Biochemist: A tyrosine near the start of the target chain sits in a site otherwise rich in charged residues. The target is a SWIM-type domain-containing protein from Cyanophyceae.

Its sequence is: MSNNYFFSVRAAERITSKKVKRVSLWRNGAVLVHFKDGKINTVDPLDFQRDFVDFRQQKSREILLRRITKTLYACKSAVHEKVYSVVVEPDGLRCNCKDWEIQLEEELQRPCCKHCYAVLRDLGCSSLQDYLKMPF

The starting minibinder is: DLEEIYARYIRKAVRRYRKSGGDDPEAAFELVFKNPTFRGLRRLRRALREAHAAGRVTEREFRAFSQLIVSEMANFIDDDDDDQ

A model of the two together, with the target as the first chain:
């Protein structure tokens, strides 16, 4: 529960449906959400972990894919010109987007960005865990 | 030297944080830089890690500053700002 990448103002706003000033971690592991109206509530850290996945899964629906090889996808948003790549490997997926790189740099166990979720769906999986459990 | 610039930003934030009694990490950061970019935040994160590894910031300071920097990077990602 020490990974700060889950605990953003934007995530707290999605979870609570209220305008958020800041999010802070309390010393007992609780997550405090400070609302712009001055109120403070605790929020379950598992809600942030769930939101992290849900948000990326939802945004993955906007990603256009082109499968270049068995292991390589070209990925882009309909809105932006930049093309990203996802490499499919036996032990996981790799992407060259900023989100995937930050997840790796911040030491999340199973980095998975919106591009990776789009590729997983094309492979018939709903999660990276589903992919990793598949027999080869 | 960009690494030294961001090391100075960390030192300034630490000084302001300690002067405030360790209660307001947001104010310490606002005085360090006003208009962050995603790339600047990544460099600041690296400088913070280096300062922590060298013993120049406490564990409490490292956690407080990590929360602000990493949370702000997450906001850039959530806003889908690919023009960084």

How do they meet?

Structural biologist: Every structure and change in binding here is computed rather than measured. The binder's fourth helix lies against that tyrosine, Tyr5, and reaches target Arg10. Its third helix faces target Glu101, Ile102, Glu105 and Glu106, and its chain ends in an acidic tail.

Biochemist: The first design has alanine in place of Arg49, leucine in place of Gln67 and phenylalanine in place of Asp80. The originals touch target Glu105 and Glu106, Leu25, and Lys114, respectively. What would you anticipate?

Structural biologist: Essentially no change in predicted binding. The leucine rests against target Asn4, Ser24 and Leu25, while the other positions lose their salt bridges. Gains and losses may cancel. Edits are kept only when they improve matters, so the start remains the running best.

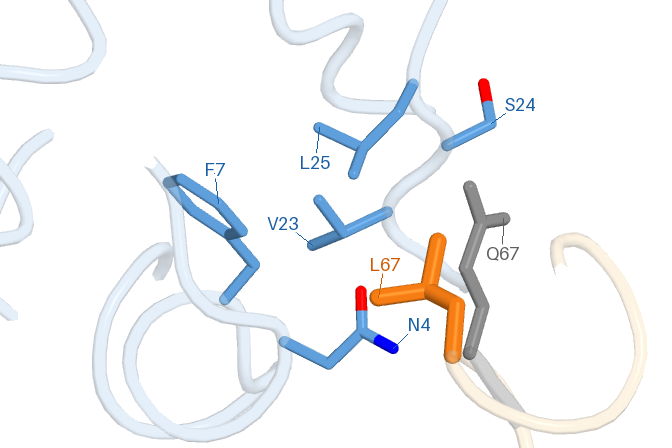
Leucine (orange) in place of binder Gln67 (gray), with target residues including Asn4, Ser24 and Leu25 in blue. Each close-up shows one of several predicted models, with close polar atoms joined by dashes; some don't hold up in repeat predictions, and the text doesn't count them.

Biochemist: In the binder's third helix, Arg45 pairs with target Glu106. Might histidine in its place bind more poorly?

Structural biologist: No, binding is expected to be similar. Histidine only grazes Glu106, but binder Arg49 also pairs with that glutamate and may cover the loss.

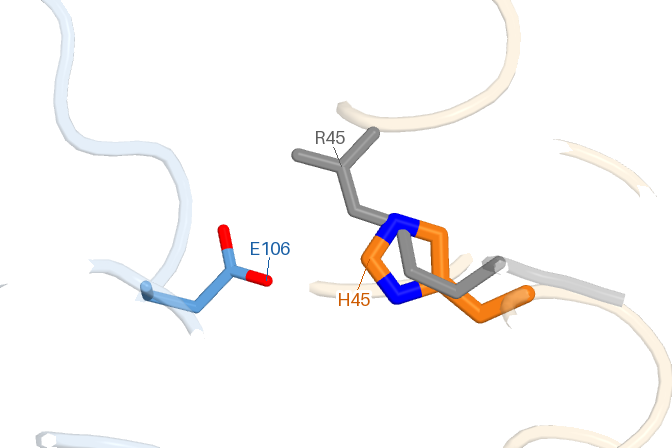
Histidine in place of binder Arg45, beside target Glu106.

Biochemist: Would ordering tryptophan in place of Arg42, valine in place of Ile77 and phenylalanine in place of Asp80 give me a better binder? Arg42 bridges to target Glu101 and Glu105 and leans on Ile102, Ile77 touches target Lys98 and Asp99, and Asp80 pairs with target Lys114.

Structural biologist: No, a far worse one is predicted. Tryptophan meets the glutamates without complementing their charge, valine keeps only Asp99, and phenylalanine finds no lasting partner. Losing the arginine's salt bridges is a plausible cause, though that edit isn't isolated.

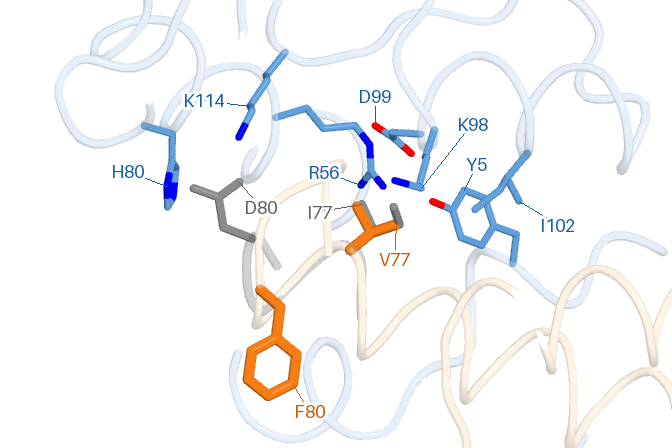
Valine in place of binder Ile77 and phenylalanine in place of Asp80, with target Lys98, Asp99 and Lys114.

Biochemist: Ser71, in the binder's fourth helix, just brushes target Asn4, Phe7 and Ser8. Assess whether arginine in its place damages binding.

Structural biologist: It does; predicted binding suffers badly, even though the arginine hydrogen-bonds to the backbone of target Val23. A long, charged side chain probably fits poorly where the helix runs so close to the target.

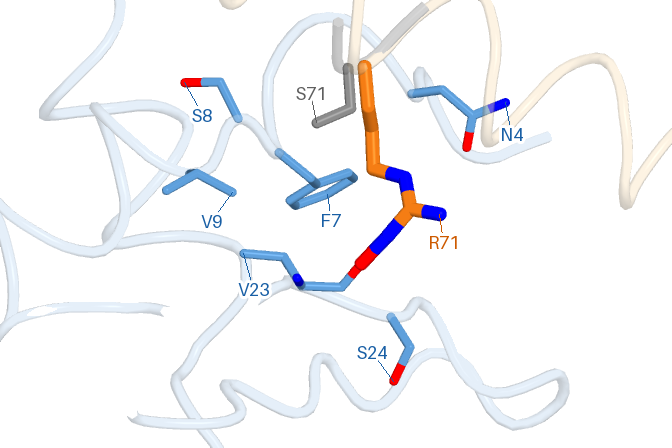
Arginine in place of binder Ser71, with target Phe7, Ser8 and Val23.

Biochemist: Does glycine in place of Asp80, the tail's partner for target Lys114, impair binding?

Structural biologist: No, modelled binding is left intact. The salt bridge disappears, suggesting that this pairing on a presumably mobile tail is worth little.

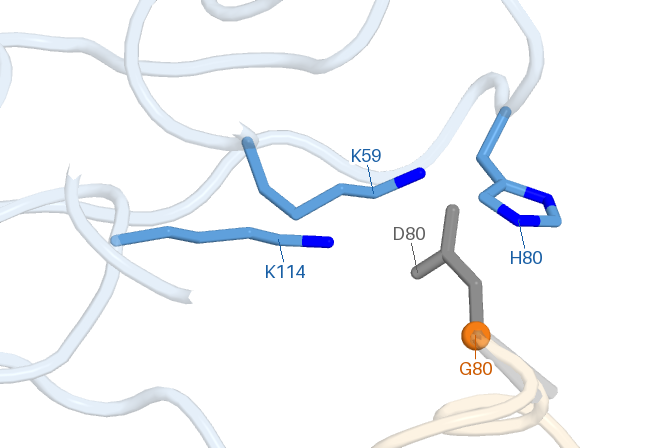
Glycine in place of binder Asp80, with target Lys59, His80 and Lys114.

Biochemist: His52, in the binder's third helix, has no lasting contact with the target. What would you anticipate from phenylalanine in its place?

Structural biologist: Essentially no predicted change. The new ring makes no lasting contact either, so the position seems to lie outside the interface.

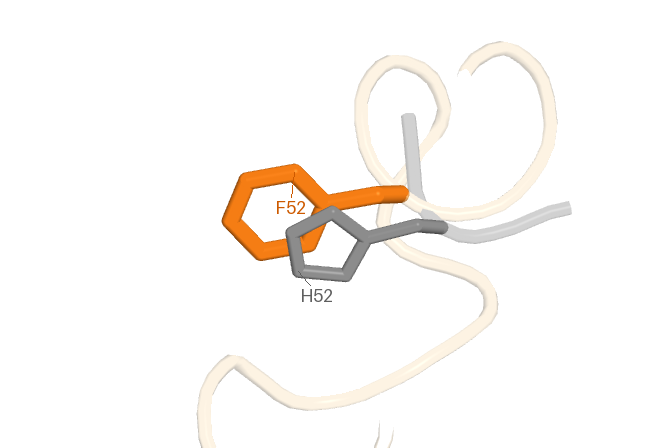
Phenylalanine in place of binder His52, with no target residue near enough to draw.

Biochemist: In the binder's fourth helix, Asn75 rests on target Arg10 and hydrogen-bonds to its backbone. Might aspartate in place of Asn75 bind more poorly?

Structural biologist: No, it is predicted to bind better, and becomes the running best. Aspartate hydrogen-bonds to target Ser8 and the backbone of Val9 and Arg10. A target helix begins there, and its exposed backbone amides may make good partners for a carboxylate.

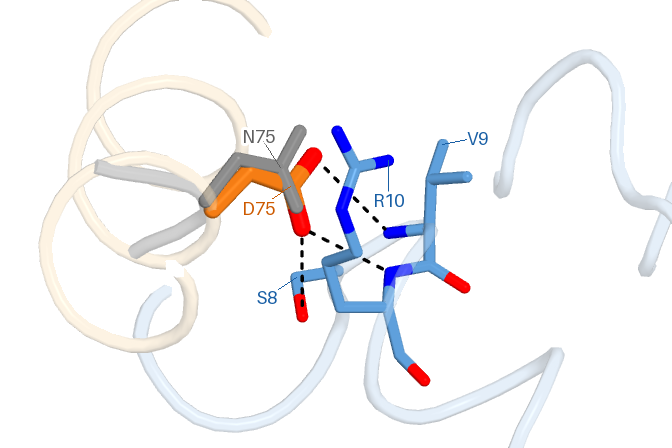
Aspartate in place of binder Asn75, with target Ser8, Val9 and Arg10.

Biochemist: In that design, binder Gln67 touches target Asn4, Ser24 and Leu25 and bonds to the Val23 backbone. Binder Met73 touches target Ile102, and Asp82 touches target Lys98. Would phenylalanine in place of Gln67, isoleucine in place of Met73 and threonine in place of Asp82 give me a better binder?

Structural biologist: Yes, by prediction, and all three join the running best. The ring spreads over target Asn4, Phe7, Val23, Ser24 and Leu25, isoleucine stays on Ile102, and threonine skims target Tyr84. Covering that partly hydrophobic patch could explain the gain, but no edit can take sole credit.

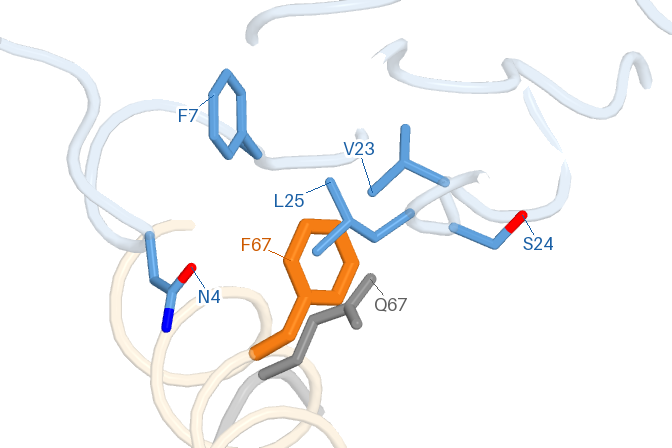
Phenylalanine in place of binder Gln67, with target Asn4, Phe7, Val23, Ser24 and Leu25.

Biochemist: Assess whether lysine in place of Arg39, arginine in place of His52 and valine in place of Ile77 damage binding. Only Ile77 has lasting contacts, now with target Tyr5, Lys98 and Asp99.

Structural biologist: They don't; computed binding is stable. The third-helix positions remain unengaged, and valine retains only Asp99. New salt bridges from the tail to target Lys98 and Lys114 may compensate, or the lost packing may matter little.

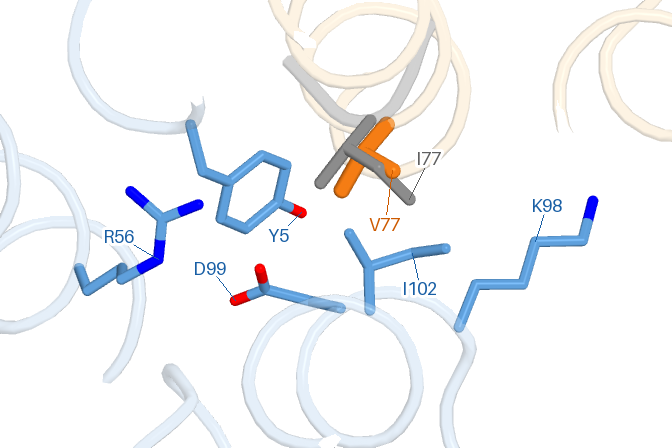
Valine in place of binder Ile77, with target Tyr5, Lys98 and Asp99.

Biochemist: Does isoleucine in place of Thr82, which skims target Tyr84, impair binding?

Structural biologist: No, predicted binding holds. Isoleucine settles against target Lys98 instead, a contact perhaps too exposed to add much.

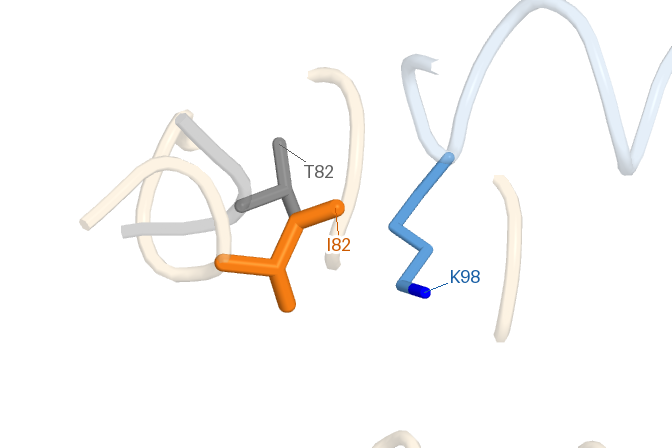
Isoleucine in place of binder Thr82, beside target Lys98.

Biochemist: Next along the tail, Asp83 touches target His80 and makes a backbone hydrogen bond to target Tyr84. What would you anticipate with threonine in its place?

Structural biologist: About the same predicted binding. Those contacts vanish, while binder Asp81 pairs with target Lys114. The tail seems able to trade partners cheaply.

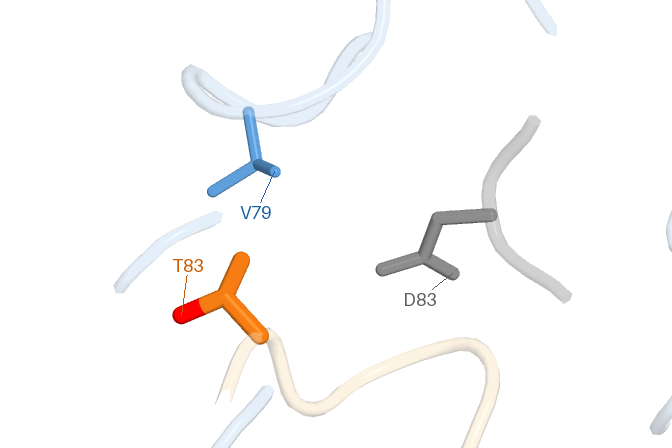
Threonine in place of binder Asp83, with target Val79 and the old binder overlaid on the new pose.

Biochemist: Consider aspartate in place of Phe67, leucine in place of Ile73 and valine in place of Ala74. The originals cover the target's patch around Phe7 and Leu25, its Ile102 and its Tyr5, respectively. Might this bind more poorly?

Structural biologist: Yes, much poorer binding is expected. Aspartate offers only a hydrogen bond to target Asn4, leucine loses Ile102, and valine touches target Tyr5 and Ser8. I suspect the charge facing a greasy patch, though the other edits may contribute.

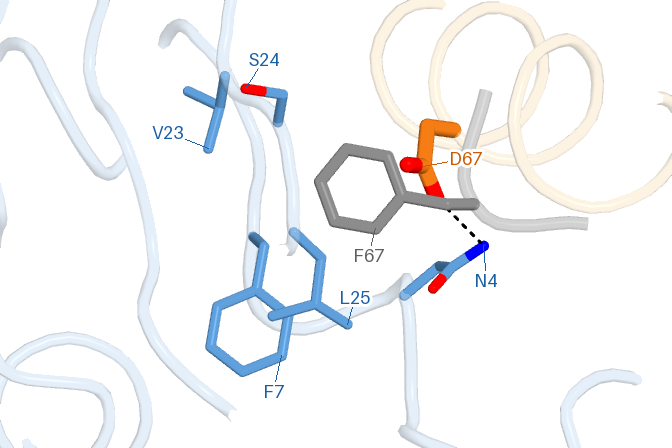
Aspartate in place of binder Phe67, with target Asn4, Phe7 and Leu25.

Biochemist: Would ordering just leucine in place of Phe67, on that same patch, give me a better binder?

Structural biologist: No, an equivalent one is predicted. Leucine loses target Val23 but covers the rest, suggesting that hydrophobic bulk serves here without an aromatic ring.

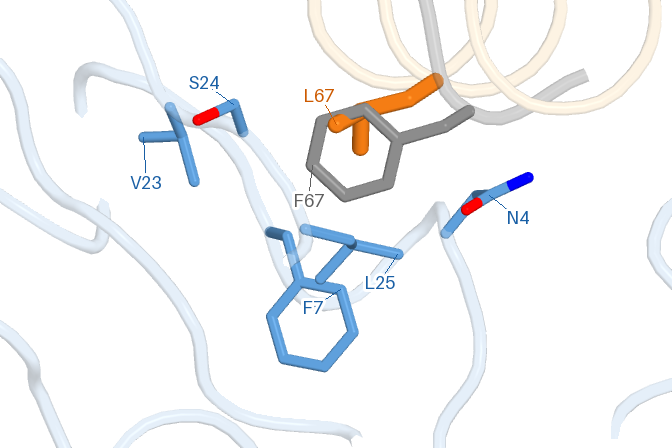
Leucine in place of binder Phe67, with target Phe7, Val23 and Leu25.

Biochemist: Assess whether alanine in place of Arg42, asparagine in place of Ser66 and valine in place of Ile77 damage binding. Arg42 holds target Glu101, Glu105 and Ile102, though near the like charge of Lys98. Ser66 brushes target Asn4, and Ile77 meets target Tyr5, Lys98 and Asp99.

Structural biologist: They do; modelled binding suffers. Alanine loses the arginine's contacts, asparagine hydrogen-bonds to target Glu106, and valine keeps Asp99. The missing salt bridges are again suspect, even though binder Arg45 picks up Glu105.

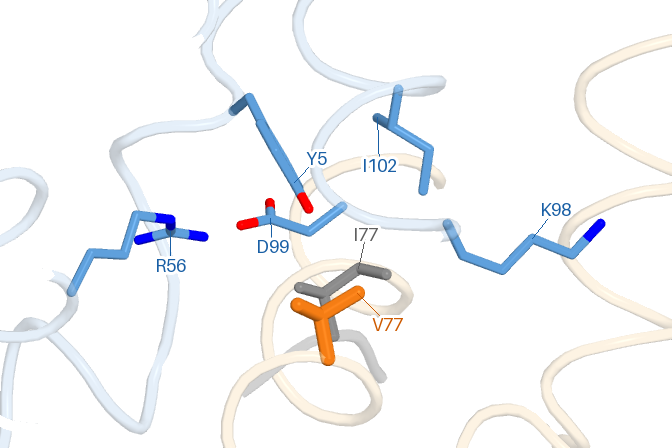
Valine in place of binder Ile77, near target Tyr5, Asp99 and Ile102.

Biochemist: Do lysine in place of Arg49, glutamate in place of Ser66 and tyrosine in place of Asp83 impair binding? Arg49 bonds to the backbone of target Glu105 and pairs with Glu106, Ser66 grazes target Asn4, and Asp83 meets target His80 and Tyr84.

Structural biologist: No, binding is predicted to stay intact. Lysine keeps the backbone bond but not the salt bridge, glutamate bonds to target Asn4 while nearing the like charge of Glu106, and tyrosine just reaches target Lys98. These positions seem tolerant, although opposing effects could be cancelling.

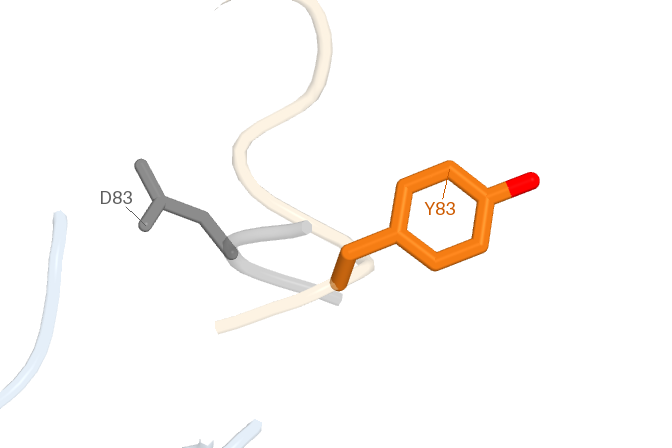
Tyrosine in place of binder Asp83, with the old binder overlaid on the new pose and no target residue near enough to draw.

Biochemist: What would you anticipate from valine in place of Ile77 on its own, given the isoleucine's contacts with target Tyr5, Lys98 and Asp99?

Structural biologist: Essentially no change in computed binding. Valine gives up Lys98 but keeps Tyr5 and Asp99, which appears to be enough. That points further toward binder Arg42 in the two weakened designs that contain this edit.

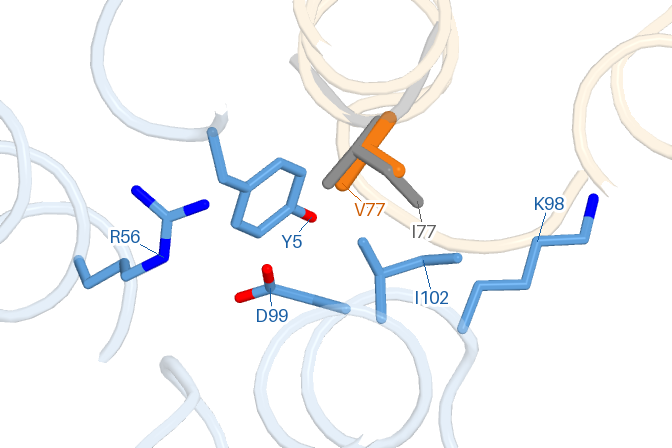
Valine in place of binder Ile77, with target Tyr5, Lys98, Asp99 and Ile102.

Biochemist: Take valine in place of Ile73, leucine in place of Ala74 and lysine in place of Asp75. Ile73 rests on target Ile102 and Ala74 on target Tyr5, while Asp75 touches target Ser8 and bonds to the backbone of Val9 and Arg10. Might this design bind more poorly?

Structural biologist: No, similar binding is expected. Valine keeps Ile102 and leucine covers Tyr5 and Ser8, but lysine finds no lasting partner, and binder Asp78 loses its bonds to target Ser8 and Arg14. The contacts don't readily explain such tolerance. The leucine, or new salt bridges from the tail to target Lys98 and Lys114, may make up the difference.

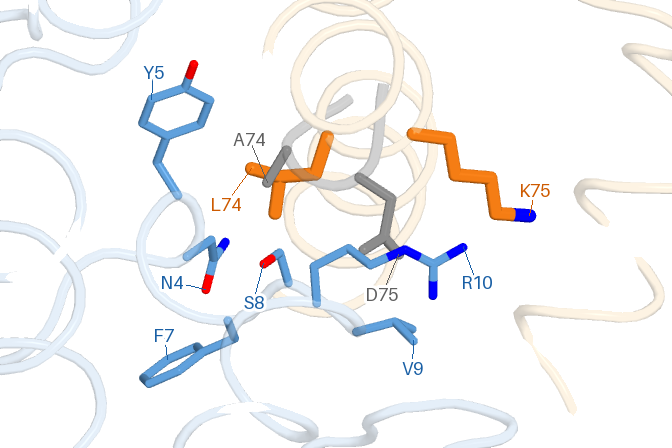
Leucine in place of binder Ala74 and lysine in place of Asp75, with target Tyr5, Ser8, Val9 and Arg10.

Biochemist: Which design comes out best overall?

Structural biologist: The one carrying Phe67, Ile73, Asp75 and Thr82. It is predicted to bind better than the start, with a confidently modelled interface.

Its sequence is: DLEEIYARYIRKAVRRYRKSGGDDPEAAFELVFKNPTFRGLRRLRRALREAHAAGRVTEREFRAFSFLIVSEIADFIDDDDTDQ

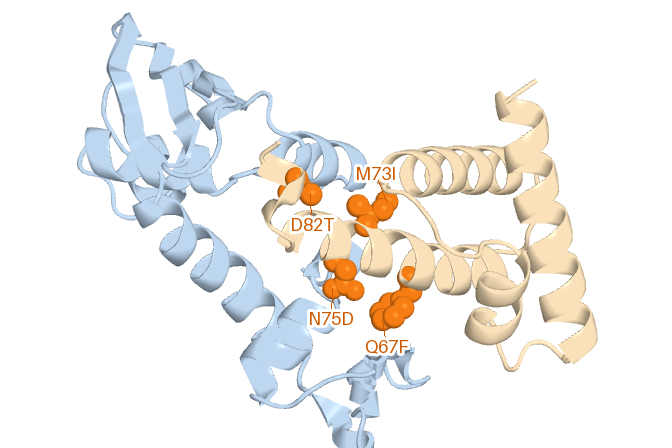
The whole complex, with the target in pale blue, the binder in pale orange and the side chains that differ from the start as orange spheres.

Biochemist: So what does this target want from a binder?

Structural biologist: On the binder's fourth helix, the predictions favor phenylalanine or leucine at 67, over target Phe7 and Leu25, and a small serine at 71. Nonpolar side chains at 70, 73, 74 and 77, with binder Phe38, cover the surface around target Tyr5 and Ile102. Aspartate at 75 beats asparagine, though it isn't indispensable, and binder Asp78 and Asp79 pair with target Arg14 and Arg10.

On the third helix, they favor keeping Arg42 against target Glu101 and Glu105. Binder positions 45, 49 and 52, and 80, 82 and 83 in the tail, look forgiving. They argue against arginine at 71 and, less certainly because those edits come with others, against aspartate at 67 or removing the positive charge at 42.